The target is a Roadblock/LAMTOR2 domain-containing protein from Eubacteriales.

Target sequence: MIVSEEMKSVIKLITELDGYKCHGLVNYKKGVSALNEDSNPTDQSNFFPQQCTSIINTLFSSLKNLNGGTPNKLIVESSNMTMLIAIVNDTYFCGIGLEPNIDYQKASLALETLRKAIKLQY

Starting antibody Fv, numbered sequentially along each chain: VH: EVQLVESGGGLVQPGGSLRLSCATSGFTFSELAMSWVRQPPGKALEWLGFINSKARGETTEYSASVKGRFSISRDNSQSILYLQMNTLRAEDSATYYCARLKTLTGKLDYWGQGTSVTVSS VL: DIVMTQSPSSLAVSAGEKVTMSCKSSQSLFSKKFNQEALAWYQQKPGQSPKLLIYWADDRASGVPDRFTGSGSGTDFTLTINGVQAEDLAVYYCKQSYSLFTFGGGTKLELK

Co-folded model of the target and the binder:
């Protein structure tokens, strides 16, 4: 199995964010995680692939109906978390889950770095 | 548009050496891994090896059938992939393809047209 | 080394028919890290270079028609062409990417 040192470096950048909770790569055609980072795939570190897939597919449909093009990025702020999701291509999205009140500039840069690395190698 | 063009094939005697080139365009060559695959006339595809991207230290891996005899290198400034073939044998006669490798999926998504190598006296 | 065995070695069908071909590996190709089967299918038309059809066992590559379907898991994989067309005349190769890369021996598809 070929594992990029660049990918490991990007993951370290993400996991060292203040307020880090989880990250993921999801195949939203299948609704499954495409990257398992630990031995416990059922915790929030797997980025809730089924639920997020449902949200993303609804977003594609809604933007099509609004002539809004295709989704590119989704940011969700709740009372207890912030989720950042970036569409990689027609099959995958990647994301970062954080505590609320995060450094948006730093988190957005980490998300874009992750998306770029996946786009390049996937 | 992504293009891969192999060259350097030809006739060579057993025990000889030959260096193949793969000129690339349409993508940032240094960022991606590259692979060599061969196909003897009328036979199946055979993977030979790959070389990783610049960021991954340009490390190489080879199939057991060519390890020790073949060497893959790259010139990132010219966007050229190389295959050095030494101690050639009759069974190395094949069409040689270069292909672009996506390392997270293992897919070979673009292929060249191939260059023919014939090892014969 | 992982051995990849394809069957049949060749088959002939009429246009519009459904075709299945088999690829078996000497060990499981399931990648826990990627939660995917490390198997791809390539098409090689006469006189042409190979072309990627399917990766991760069942994900179609960009531009590949819906009639091509990959399936299977573990050690047993299938490529199905639902409604074969004249341009599908080719040799089809499976390839494992679990441990380095190994191609199967190919299945030649001919039209009657």

All structures and outcomes here are computed, and none comes from experiment.

Problem: After heavy R56L + K102Q + K107V and light K32F, how well is the antibody predicted to bind?

Solution: Probably less well than before. The original residues hydrogen-bond to target V3, L120, Y122 and N36, respectively. The variant cannot be placed reliably, and no single replacement can be blamed. The starting design remains the reference.

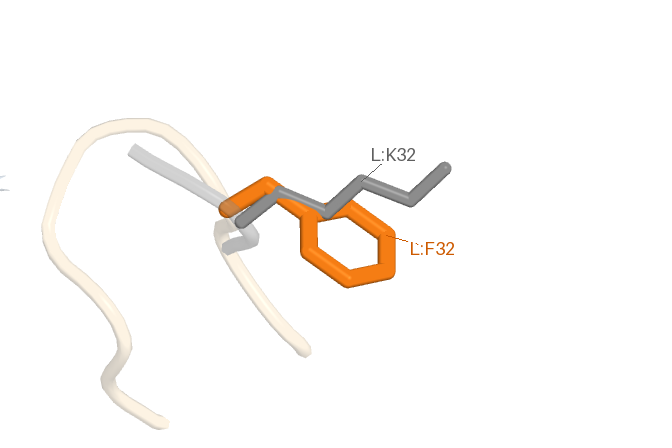
Light K32F is overlaid on the earlier pose, with the old side chain gray and the new orange; target residues, blue in close-ups, are too distant to appear. Throughout, dashed lines are the polar contacts of just the one model drawn; the text goes by what most predictions agree on, which may be fewer bonds.

Problem: What is the net predicted effect of heavy R56D?

Solution: A large gain in binding, making this the reference. In CDR-H2, arginine bonds to the backbone of target V3. Aspartate instead bonds to target S4 and the backbone of E5 and E6. A short hydrogen-bond acceptor plausibly suits the exposed backbone NH groups where this helix begins.

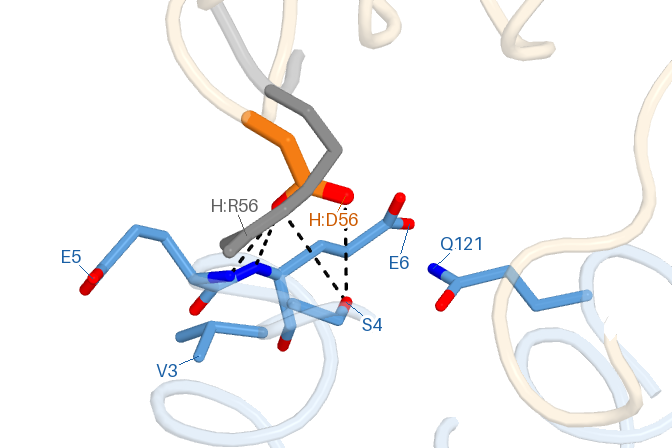
Heavy R56D beside target V3, S4, E5 and E6.

Problem: How does predicted affinity change with light K32N + D59S + Y98W?

Solution: It rises, and all three replacements are carried forward. Light N32 keeps the backbone bond to target N36, but light S59 gives up a salt bridge to target K30, and light W98 lacks the old backbone bond to target M1. Heavy T103 gains a backbone bond to target I2, yet the contacts do not clearly explain the improvement.

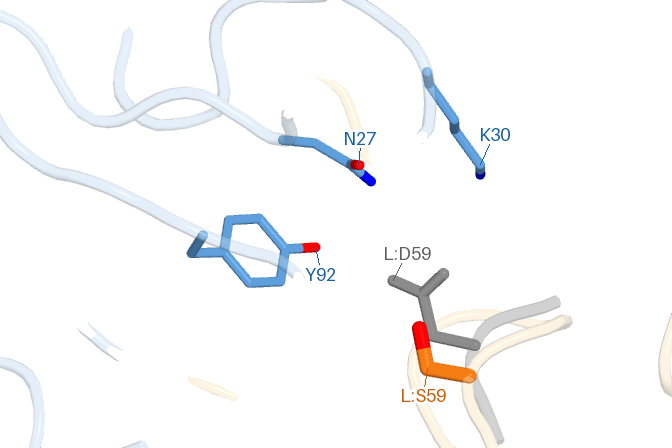
Light D59S near target N27, K30 and Y92.

Problem: What verdict do the predictions give light K33E?

Solution: Unfavourable; binding goes down, so the reference stays. Both residues pair their backbone with target N36 from CDR-L1. Contacts around target M1 and I2 reshuffle, but nothing clearly accounts for the loss.

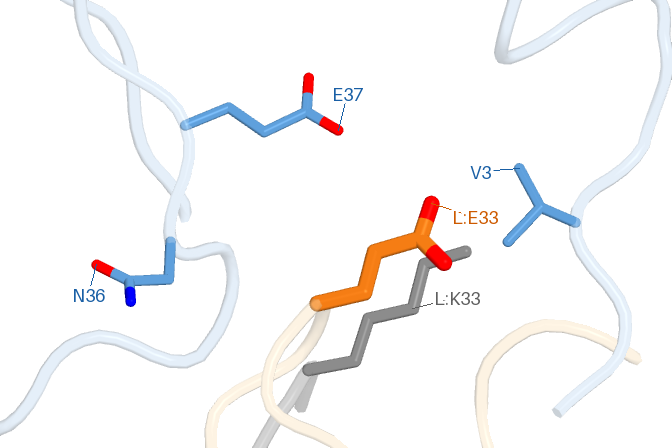
Light K33E near target V3, N36 and E37.

Problem: Is the variant with heavy L104I and light K33E + Q36S + S59D predicted to be a poorer binder than the reference?

Solution: No, a better one, and it becomes the reference. In CDR-H3, heavy I104 preserves leucine's fit against target M7, Q121 and Y122. Light S36 loses a bond to target Y92, while light D59 regains the salt bridge to target K30 and bonds to N27. Heavy E31 also pairs with target K116. These charge pairs may help, but credit belongs to the group, which even carries light K33E, unfavourable alone.

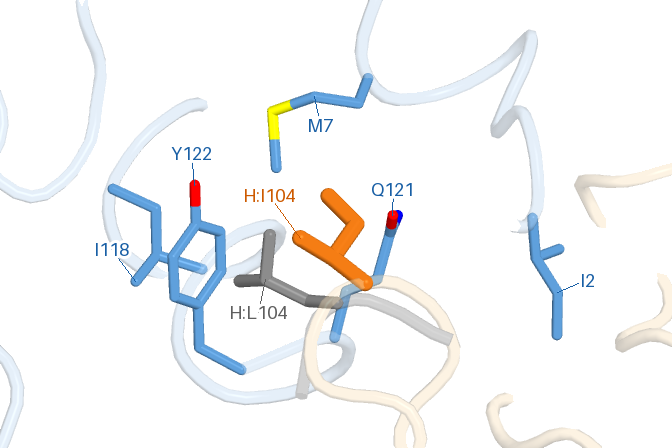
Heavy L104I among target I2, M7, I118, Q121 and Y122.

Problem: Good or bad for predicted binding: heavy A55T + D56I + K107Q and light D59E?

Solution: Bad, and the reference stands. Heavy T55 adds a bond to target E6, and light E59 keeps aspartate's partners. However, heavy I56 cannot hydrogen-bond through its side chain to the start of the target helix, and heavy Q107 loses the bond to target Y122. Those losses may outweigh the addition.

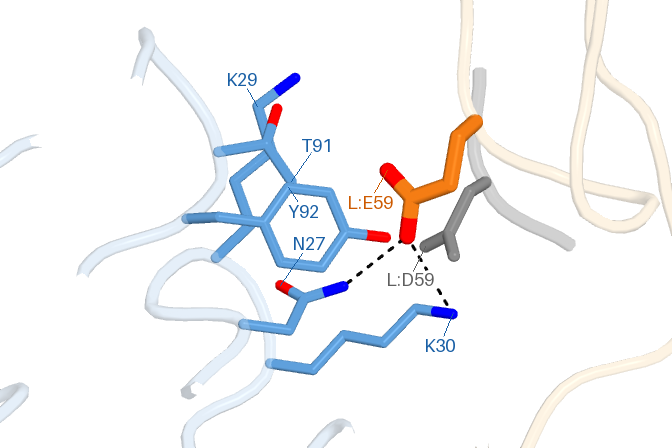
Light D59E near target N27, K29, K30 and Y92.

Problem: After light S97D, how well is the antibody expected to bind?

Solution: Probably about as well as before, so serine stays. In CDR-L3, a glancing contact with target M1 becomes a backbone-to-backbone bond. An extra bond in a model need not bring a gain.

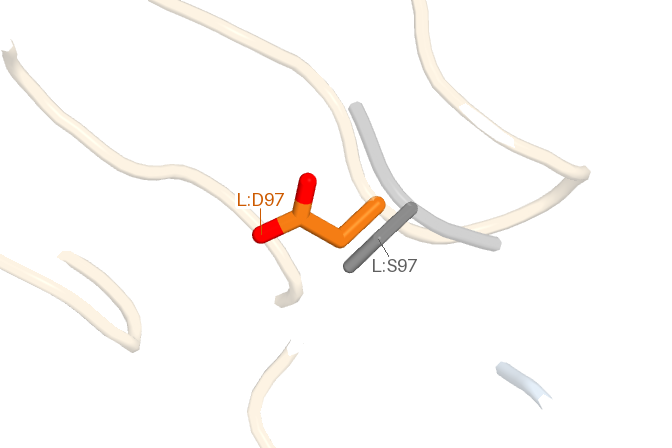
Light S97D, with no target residue near enough to draw.

Problem: What is the net predicted effect of heavy L32M and light S31Y + F34W + S97W?

Solution: A large loss in binding, and the variant is dropped. Heavy M32 still meets target L120, light Y31 rests against target M1, and light W97 only grazes the target. Light W34 leaves target M1 and reaches L25 and I118, while light N35 and D59 lose their bonds to target S33 and N27. The added bulk may unseat the light chain's loops.

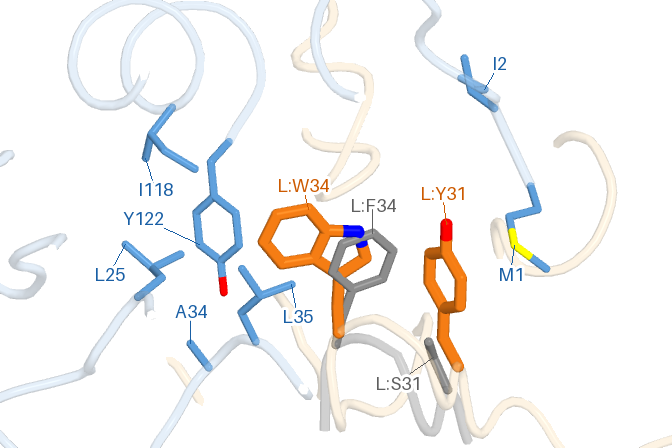
Light F34W and S31Y near target M1, L25, L35, I118 and Y122.

Problem: How does predicted affinity change with heavy D56Q?

Solution: It holds about steady, and aspartate is retained. Glutamine keeps the backbone bond to target E5, loses the bonds to S4 and E6, and removes a negative charge near E6. This suggests that accepting a hydrogen bond matters more here than charge.

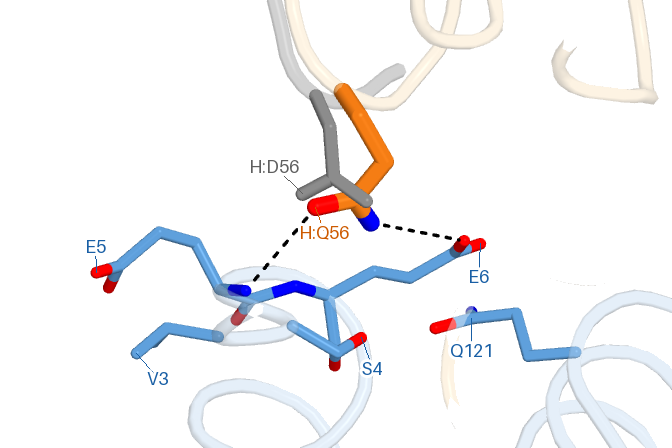
Heavy D56Q beside target S4, E5 and E6.

Problem: What verdict do the predictions give light E33L + N35W + D58F + S97T?

Solution: Strongly unfavourable; binding falls sharply and the reference is unchanged. Light E33, N35 and D58 make polar contacts with target N36, S33 and K30, respectively. With hydrophobic residues in their place, no dependable complex emerges, so individual effects remain unknown.

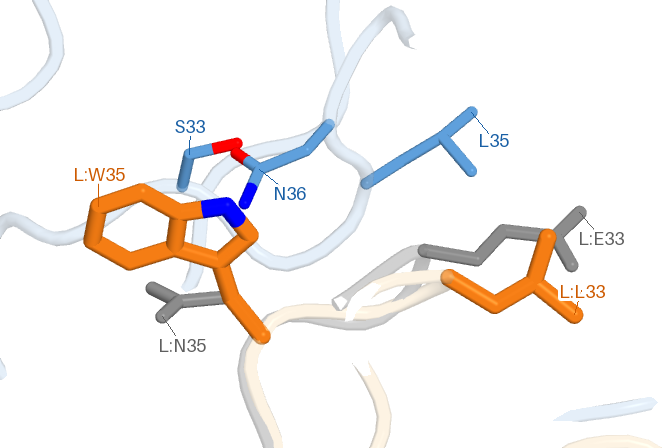
Light N35W and E33L overlaid on the earlier pose near target S33, L35 and N36.

Problem: Is heavy T103I predicted to be a poorer binder than the reference?

Solution: No, a roughly equivalent one, so threonine stays. Both branched side chains lie against target I2, suggesting that this CDR-H3 contact does not need the hydroxyl.

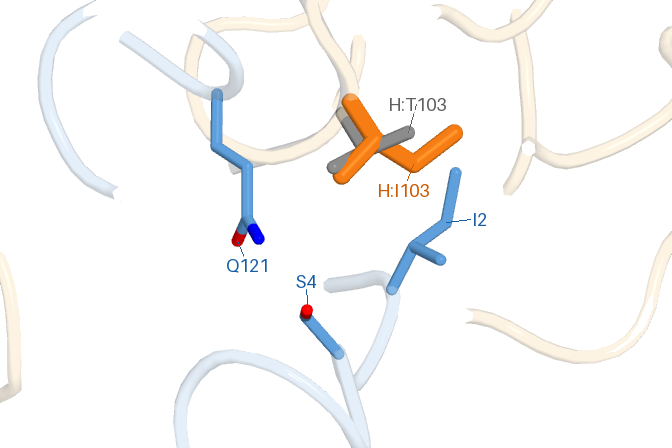
Heavy T103I near target I2, S4 and Q121.

Problem: Good or bad for predicted binding: heavy T103V + T105I and light E33R + S62Y?

Solution: Very bad, and none is kept. The antibody shifts position. Heavy V103 and I105 leave target I2 and Y122, and light Y62 finds no stable partner. Light R33 trades target N36 for H23, D43 and S45, but these new bonds apparently cannot make up for displacing CDR-H3.

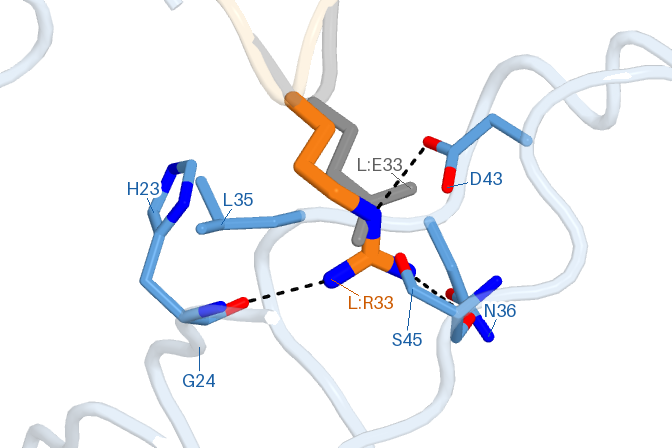
Light E33R, with the old binder overlaid on the new pose, near target H23, N36, D43 and S45.

Problem: After heavy I104D, how well is the antibody predicted to bind?

Solution: Probably far less well, so isoleucine stays. It nestles against target M7, Q121 and Y122, whereas aspartate yields no trustworthy pose. Burying a charge in this largely nonpolar spot is the likely cost.

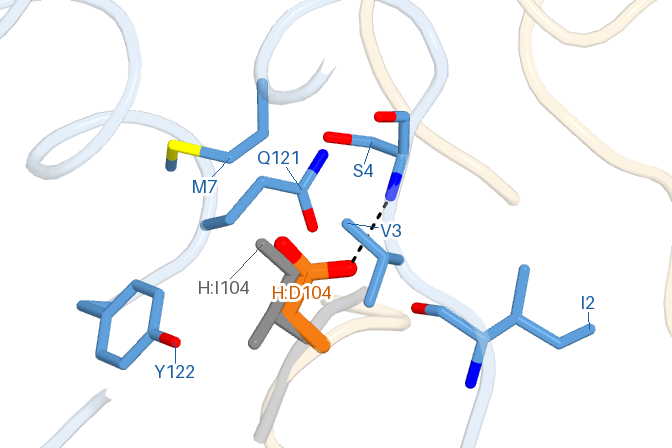
Heavy I104D among target I2, M7, Q121 and Y122.

Problem: What is the net predicted effect of heavy L32I and light N32T + F34M + F101L?

Solution: A large loss in binding, leaving the reference in place. Heavy I32 scarcely reaches target L120, and light T32 loses target N36. Light M34 keeps target M1 but not L35 or Y122, and light L101 loses target I2. Thinner hydrophobic packing is a plausible shared cause.

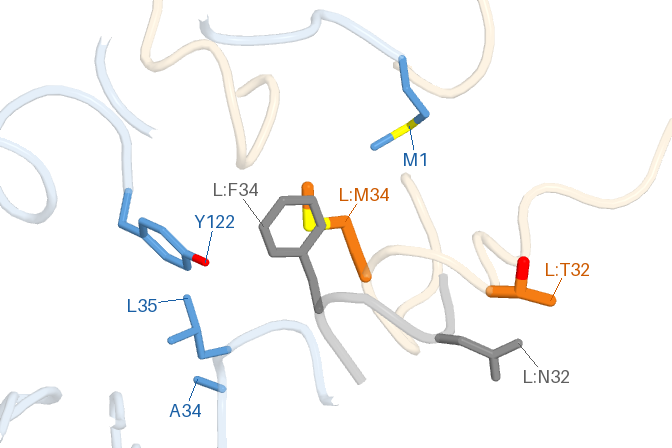
Light F34M and N32T near target M1, L35 and Y122.

Problem: How does predicted affinity change with light D58I?

Solution: It falls, and aspartate stays. Isoleucine touches target K30 but cannot form the salt bridge, and neighbouring light D59 loses its bond to target N27. The lysine appears to prefer an acidic partner in CDR-L2.

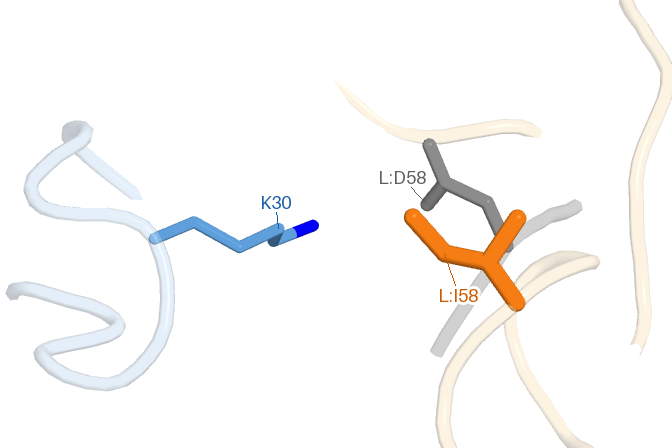
Light D58I beside target K30.

The best design is the fifth variant, with a confidently modelled interface and far better predicted binding than the start. It carries heavy R56D + L104I and light K32N + K33E + Q36S + Y98W, with light D59 restored.

Final sequence: VH: EVQLVESGGGLVQPGGSLRLSCATSGFTFSELAMSWVRQPPGKALEWLGFINSKADGETTEYSASVKGRFSISRDNSQSILYLQMNTLRAEDSATYYCARLKTITGKLDYWGQGTSVTVSS VL: DIVMTQSPSSLAVSAGEKVTMSCKSSQSLFSNEFNSEALAWYQQKPGQSPKLLIYWADDRASGVPDRFTGSGSGTDFTLTINGVQAEDLAVYYCKQSWSLFTFGGGTKLELK

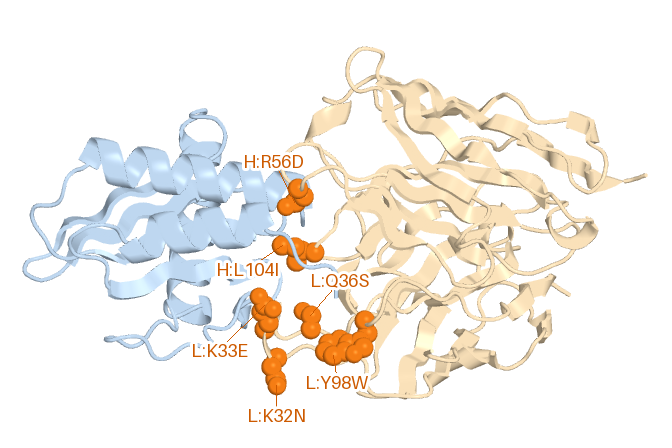
The final complex, with the target pale blue, the binder pale orange and side chains that differ from the start as orange spheres.

The predictions favour a hydrogen-bond acceptor, aspartate or glutamine, at heavy 56 facing target S4 to E6, and an aliphatic residue at heavy 104 against target M7, Q121 and Y122. Target K30 wants an acid at light 58, joined in the best design by light D59. Threonine and isoleucine serve equally at heavy 103 against target I2.

Grouped replacements suggest, less firmly, keeping light F34 and F101 against the target's hydrophobic M1, I2, L35 and Y122, and heavy L32 against target L120. They also favour preserving the bonds from heavy K102, T105 and K107 to the target's C-terminal backbone, and from CDR-L1 to target S33 and N36. Avoid arginine at heavy 56, aspartate at heavy 104, loss of the acid at light 58, and crowding CDR-L1 with larger aromatic side chains.